Researcher: The target is a sigma-54 factor interaction domain-containing protein, possibly just one domain of it: MQSLKKMIQQVAPERATVFVVGETGTGKELVAKALHDASPRTSELFVAVNCAAIPADILESELFGHEKGAFTGAVKERVGKFELANGGTLFLDEITEMPIQLQSKLLRVLQENVVEKLGGNRQISLDVRVVAATNRDPLQAVKEGKLREDLYYRLNVIQLQVPPLRERDRT

The starting minibinder has 83 residues: QPPGRSSREELEEEARREKRFYRQPFRYLRRRIAALEERQRRSGEGLSEAEARELRYLRRQLRDVQRASRKVLAVYREEIAAQ

Computed backbone of the complex, before any changes:
Amino acid sequence: MQSLKKMIQQVAPERATVFVVGETGTGKELVAKALHDASPRTSELFVAVNCAAIPADILESELFGHEKGAFTGAVKERVGKFELANGGTLFLDEITEMPIQLQSKLLRVLQENVVEKLGGNRQISLDVRVVAATNRDPLQAVKEGKLREDLYYRLNVIQLQVPPLRERDRT
Amino acid sequence: QPPGRSSREELEEEARREKRFYRQPFRYLRRRIAALEERQRRSGEGLSEAEARELRYLRRQLRDVQRASRKVLAVYREEIAAQ
């Protein structure tokens, strides 16, 4: 019997961040969506970002948004994913692939529950439930300098392990 | 379904692993909280506003970790009892 569905139901009502660990292709985004769907935020947006799929110089603007003229090529204002997900759920897949410099900015956003657009001064208050995921051993990633220790423990409040498909498929 | 080697034994090992995982954030959060509380006691002016917000947040995180741990381990206990 796989207990993962029951655990999702038990922790989905919580506001706390969820840290999902599992091998590539094990359905970590599906777990994050299930958490959202079983939560009080189910009628709000579920926004997903894969940190490995977005070039580092674009990822900062994707997450935090930017004002017009914030950098070369910022011809129009952009609403970041944190602001888009406000009131709902933000899923950060492959968190260990986020550049270390962005991890420090993410940590401040999680600590203060506000975000500022690149090139702007206005703070936007956030009420976003964060779900983060990685296919790496998080403690090893911390030792290797791929994940900030302070960010890891800020994210790892509720931990869920996703079993490999080989264990699930035999049922 | 496998006879002999029990699903109970597998669930018990999973539960022990989850308990060990929750021990790490418990220790980290308690250490961070203790450091801020000591700073508060030693400072005549108390904590800065940012430090006070961090202490409140860390205390909430600790409660959340404790509650989540209890809920997750309760699932294991129920599943084990059903074996």

Where do they meet?

Modeller: The binder's first helix lies against target Tyr153, Gln159 and Gln161. Its second runs from target Arg154 across Val157 and Ile158 to Glu14, Gln10, Met7 and Lys6. All structures and outcomes here are computed predictions, with nothing measured in a lab.

Researcher: Binder Val75 rests against target Lys6 and Met7. What does Val75Thr do?

Modeller: It ranks far lower than the start, with no reliable placement on the target. A hydroxyl replacing a methyl may weaken a nonpolar contact that this particular design depends on.

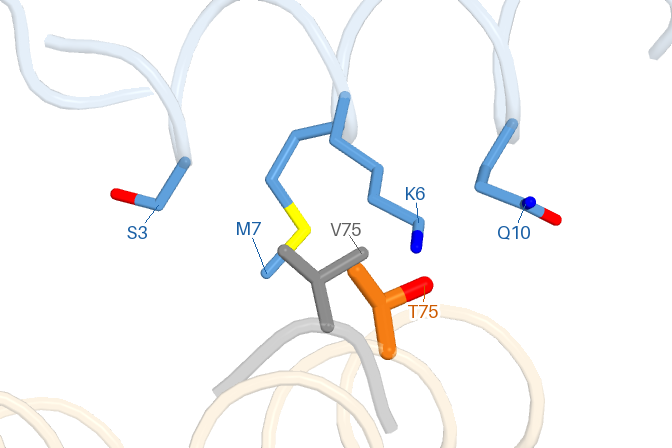
Val75Thr near target Lys6, Met7 and Gln10, with the old side chain gray, the new one orange and target residues blue. Dashes in these pictures mark polar contacts in a single prediction; the text follows the consensus of the predictions, so the two can differ.

Researcher: Binder Glu54 forms a salt bridge with target Arg154. How about Glu54Asp?

Modeller: That is inferior by the score, and its pose is uncertain. Aspartate keeps the charge but is one carbon shorter, so it may struggle to reach the arginine.

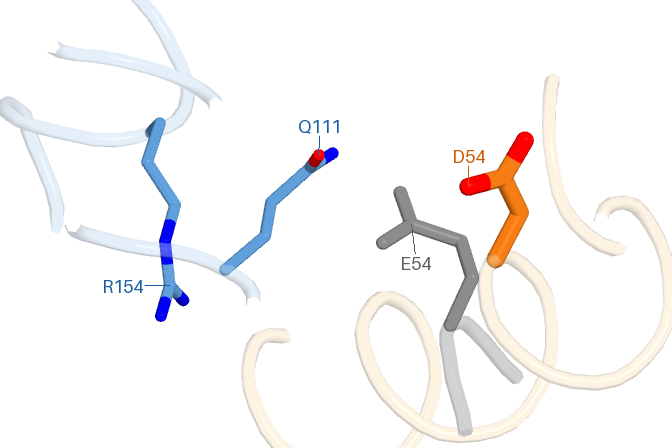
Glu54Asp with target Gln111 and Arg154.

Researcher: Binder Lys71 lies against target Gln10, hydrogen-bonds to its backbone and pairs with target Glu14. What happens with Lys71Glu?

Modeller: It is predicted to be very harmful, and no dependable complex emerges. Reversing the charge probably turns attraction to Glu14 into repulsion.

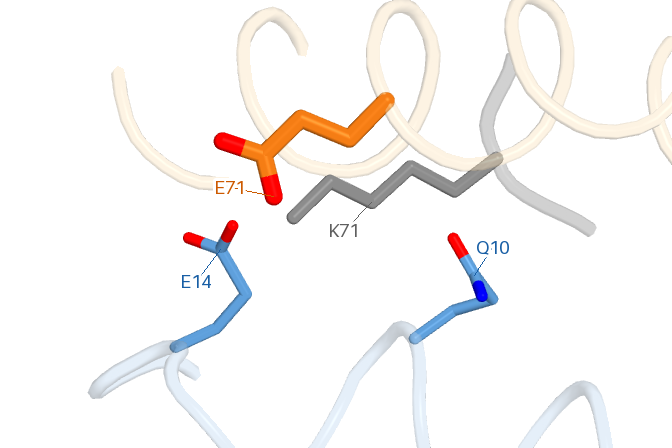
Lys71Glu with target Gln10 and Glu14.

Researcher: And Lys71His, replacing the same lysine beside target Gln10 and Glu14?

Modeller: This also ranks far lower, with an unresolved pose. Histidine is shorter and mostly neutral, which suggests that avoiding repulsion is insufficient and that lysine's reach or charge matters.

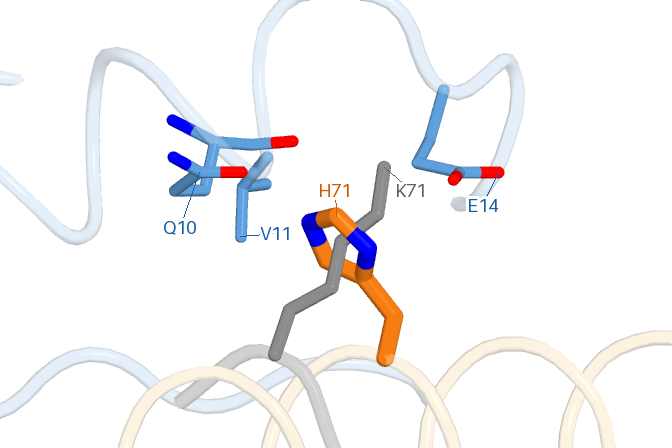
Lys71His with target Gln10, Val11 and Glu14.

Researcher: On the first helix, binder Phe21 touches target Gln159 and Gln161. What about Phe21Tyr?

Modeller: It is predicted to be harmless but no improvement, so the start remains the running best. Tyrosine keeps only the Gln161 contact, and its hydroxyl apparently adds little.

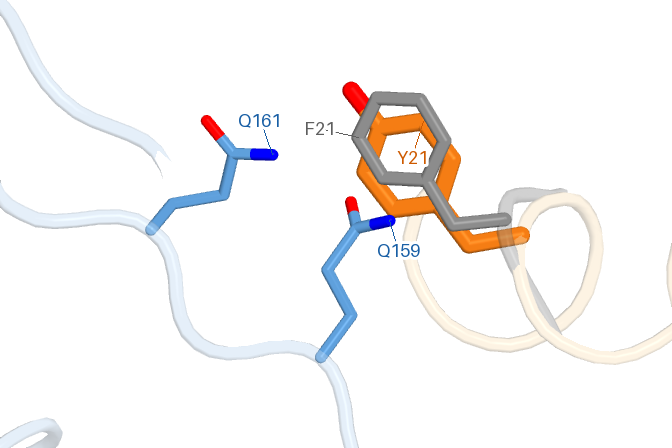
Phe21Tyr with target Gln159 and Gln161.

Researcher: Phe21His + Tyr57Ala changes that phenylalanine and a binder tyrosine lying against target Arg154. How does it fare?

Modeller: It is superior by the score and becomes the running best. Binder His21 touches target Gln159, while Ala57 has no steady partner. Binder Val75 shifts from target Lys6 to Gln10, and binder Asp64 and Arg67 stop packing against target Ala16 and Glu14, respectively. Smaller side chains may let the helices settle differently, but neither substitution can be credited alone.

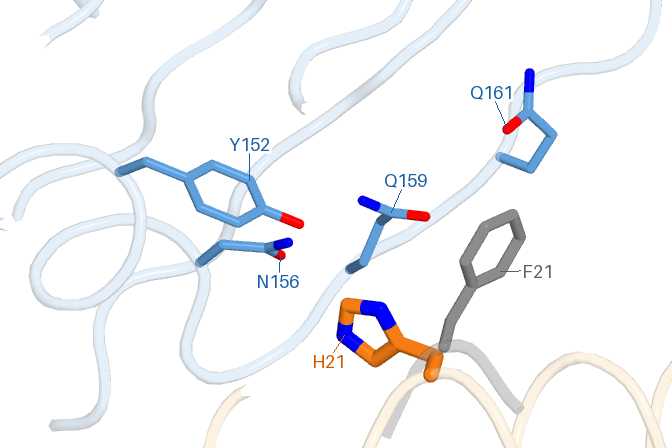
Phe21His with target Tyr152, Asn156, Gln159 and Gln161.

Researcher: Binder Gln61 now hydrogen-bonds to the backbone of target Tyr153 and touches Arg154, while binder Asp64 grazes target Val157. What of Gln61Gly + Asp64Gln?

Modeller: The pair ranks far lower, without a trustworthy pose. Glycine removes the side chain at 61 and may loosen the helix, though losing the charge at 64 could also contribute.

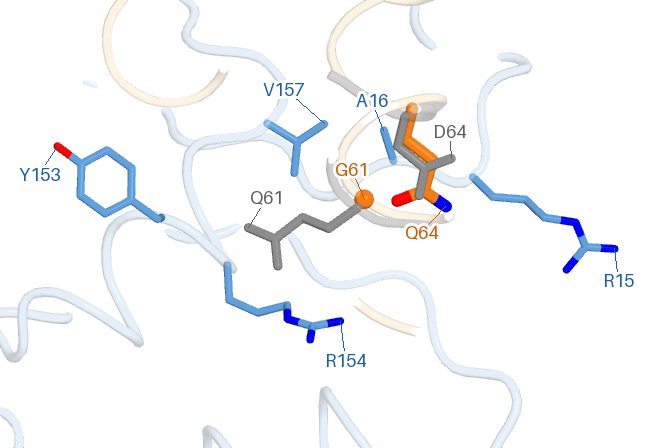
Gln61Gly + Asp64Gln with target Ala16, Tyr153, Arg154 and Val157.

Researcher: Binder Ala57 has no consistent contact with the target. What does Ala57Gly do?

Modeller: It is far inferior by the score. Glycine finds no partner either. Binder Gln61 loses its bond to the backbone of target Tyr153, while binder Asp64 and Arg67 regain their starting packing. Alanine favors a helix much more than glycine does, so its role may be structural.

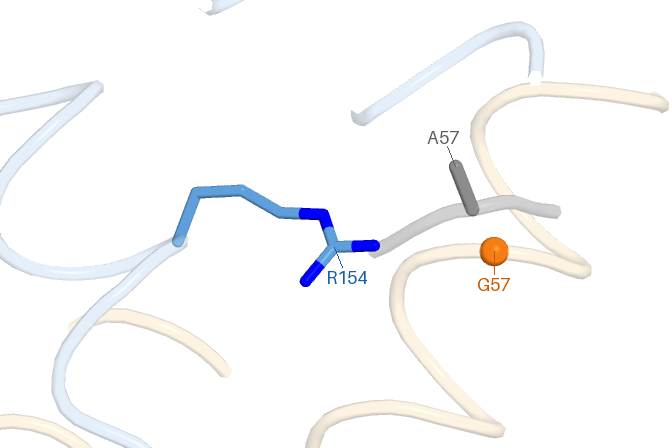
Ala57Gly with target Arg154.

Researcher: Binder Tyr28 sits against target Glu149, Asp150 and Tyr153, and binder Val75 against target Met7 and Gln10. How about Tyr28Pro + Val75Ser?

Modeller: Together they are predicted to be very harmful, and the binder cannot be placed with confidence. Proline removes the aromatic ring and can disrupt a helix, while serine offers less nonpolar surface. Either could be responsible.

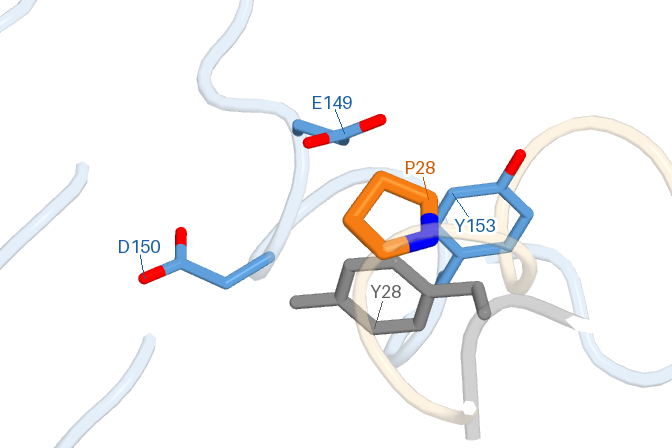
Tyr28Pro, laid onto the earlier design's pose, with target Glu149, Asp150 and Tyr153.

Researcher: Binder Tyr22 hydrogen-bonds to the backbone of target Val157. What follows from Tyr22Asn?

Modeller: The design ranks far lower. Asparagine makes no steady contact, probably because it is too short. Binder Tyr28 loses target Glu149, and binder Val75 loses target Gln10. Contacts gained by binder Asp64, Arg67 and Lys71 evidently do not compensate.

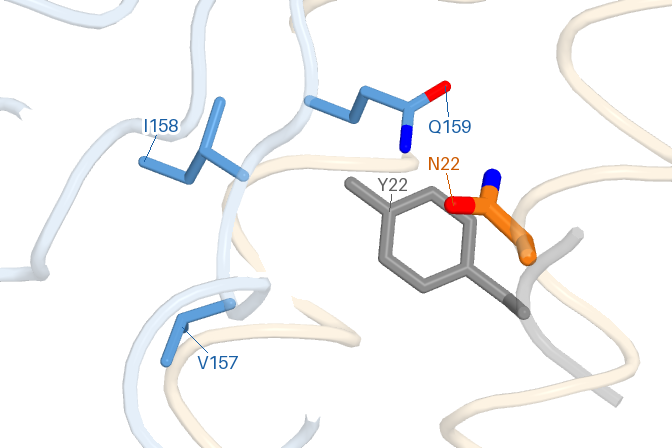
Tyr22Asn with target Val157, Ile158 and Gln159.

Researcher: Tyr28Asn + Ala68Gly changes the binder's ring beside target Glu149, Asp150 and Tyr153, and its methyl against target Ile158. What is the result?

Modeller: By the score it is far inferior, and its contacts are too uncertain to read. Both substitutions remove packing surface, and glycine may also destabilize the helix, but their effects cannot be separated.

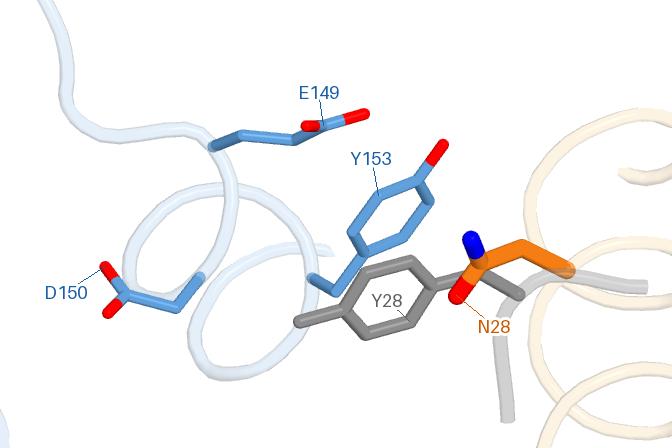
Tyr28Asn with target Glu149, Asp150 and Tyr153.

Researcher: Back at binder Ala57, which lacks a steady partner, what does Ala57Arg do?

Modeller: It ranks lower, so alanine stays. The arginine reaches target Gln111 but also approaches target Arg154. Binder His21 and Tyr22 gain hydrogen bonds to target Gln159, while binder Val75 loses target Gln10. Repulsion between the arginines plausibly outweighs the gains.

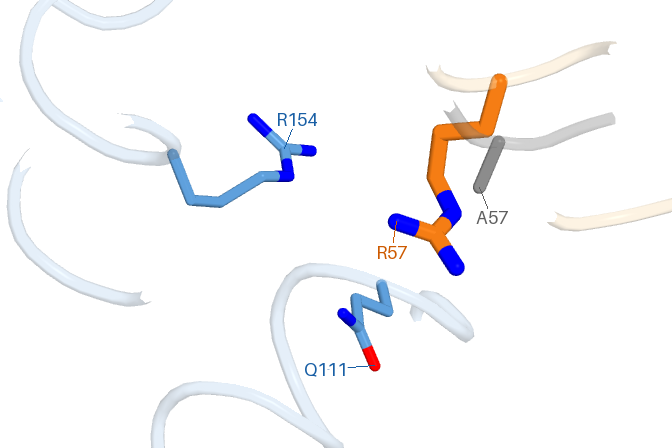
Ala57Arg with target Gln111 and Arg154.

Researcher: Binder Asp64 only brushes target Val157. What about Asp64Glu?

Modeller: That ranks far higher and becomes the running best. Glu64 forms a salt bridge with target Arg154. Since the charge is unchanged, the extra carbon likely supplies the reach, and glutamate's greater preference for helices may help too.

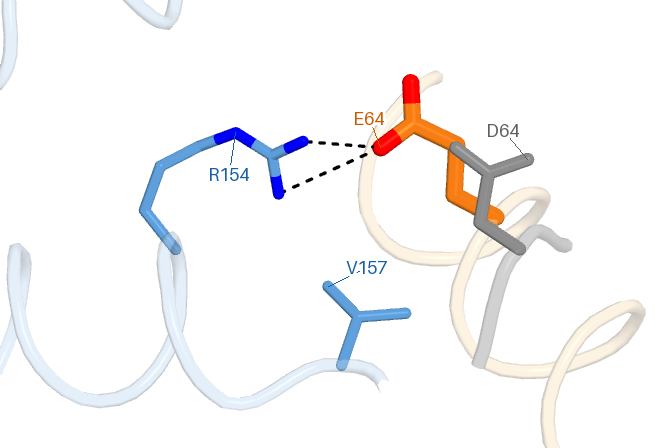
Asp64Glu with target Arg154 and Val157.

Researcher: Binder Ser7 makes no lasting contact with the target. How does Ser7Arg compare?

Modeller: It ranks about level and is not kept. The arginine hydrogen-bonds to target Ser3, but a bond at the rim may be worth little more than one to water.

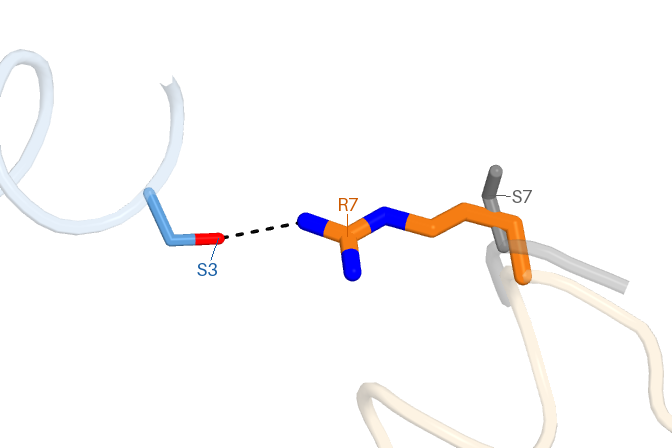
Ser7Arg with target Ser3.

Researcher: Binder Pro25 leans on target Tyr153. And Pro25Ser?

Modeller: It is predicted to be helpful and joins the running best. Serine keeps that contact. Binder His21 now touches target Asn156 and hydrogen-bonds to its backbone, and binder Tyr28 picks up target Asp150 again. Removing proline's rigid ring may let the first helix sit more comfortably.

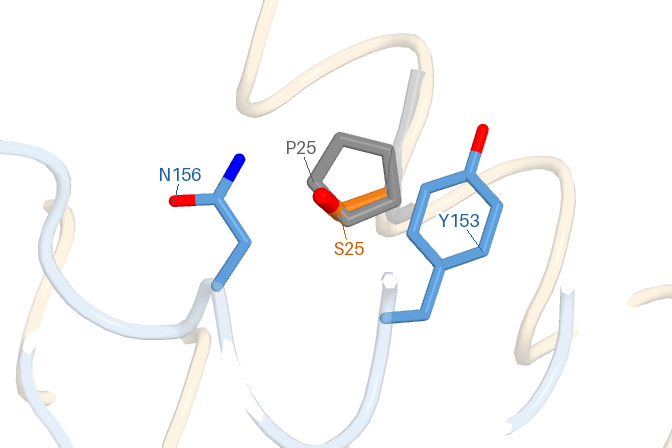
Pro25Ser with target Tyr153 and Asn156.

Researcher: Binder Glu12 has no regular partner on the target, and binder Glu18 just skims target Gln159. What does Glu12Gln + Glu18Gln do?

Modeller: The pair is predicted to be harmless, leaving the running best unchanged. Binder Gln18 hydrogen-bonds to the backbone of target Gln159, while position 12 stays unengaged. The contacts do not explain why that bond brings no gain.

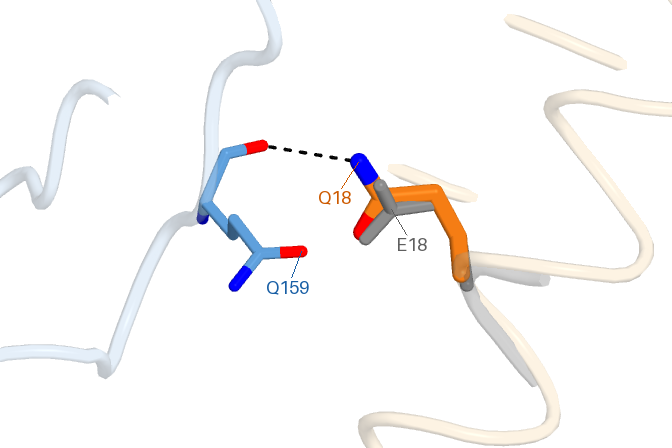
Glu18Gln with target Gln159.

Researcher: Binder Val75 now rests on target Met7 and Gln10. What does Val75Thr do in this design?

Modeller: It ranks about the same and is not carried forward. Threonine, similar to valine in shape, keeps both contacts. The same substitution is predicted to be very harmful in the starting design, so better support elsewhere may make this position more tolerant.

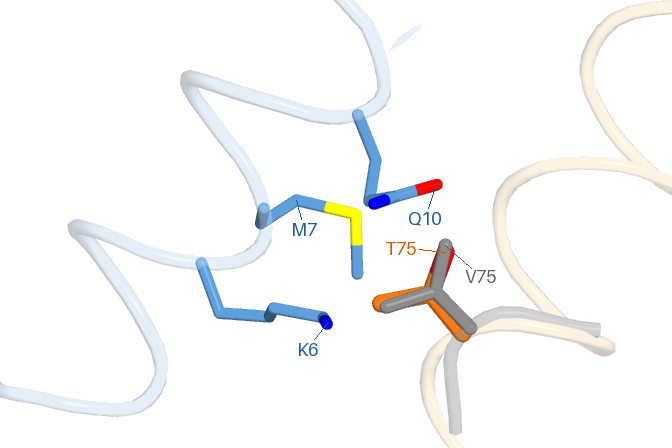
Val75Thr with target Lys6, Met7 and Gln10.

Researcher: Which design is best overall?

Modeller: The one carrying Phe21His + Pro25Ser + Tyr57Ala + Asp64Glu, which ranks far higher than the start and has a confidently predicted interface: QPPGRSSREELEEEARREKRHYRQSFRYLRRRIAALEERQRRSGEGLSEAEARELRALRRQLREVQRASRKVLAVYREEIAAQ

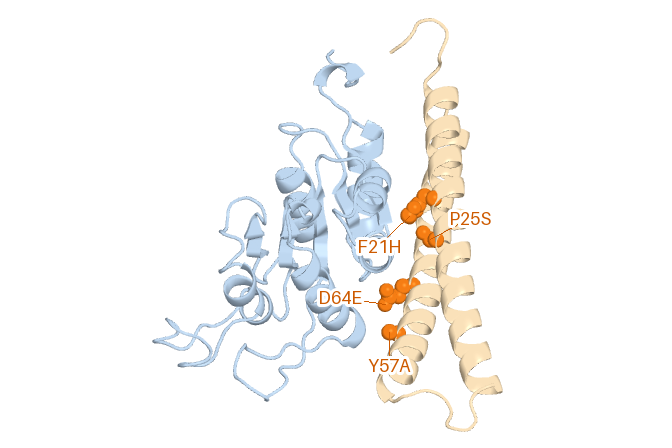
The whole final complex, with the target pale blue, the binder pale orange and the side chains that differ from the start as orange spheres.

Researcher: What does this target want from a binder?

Modeller: Around target Arg154, the predictions favor acidic side chains with reach. Glutamate ranks above aspartate at binder 64, and also at 54 in the starting design. Binder Gln61 bonds to the target backbone nearby, and at binder 57 alanine is favored over glycine or arginine.

On the binder's first helix, they favor Tyr22 reaching the backbone of target Val157, and serine over proline at 25. Binder His21 meets target Asn156 and binder Tyr28 covers target Tyr153, though the support for those two comes from paired substitutions.

Along the second helix, binder Val65, Ala68, Val72, Val75 and Tyr76 form a largely nonpolar face over target Val157, Ile158 and Met7, and lysine is favored at binder 71, beside target Gln10. Binder Arg53, Arg67 and Glu79 pair with target Glu112, Glu14 and Lys6, respectively, although no substitution tests those bridges.

The predictions argue against glycine in the second helix, shortening Tyr22, replacing Lys71 with glutamate or histidine, and placing positive charge near target Arg154. Extra hydrogen bonds at the rim bring little predicted benefit, and a substitution tolerated in one design may be harmful in another.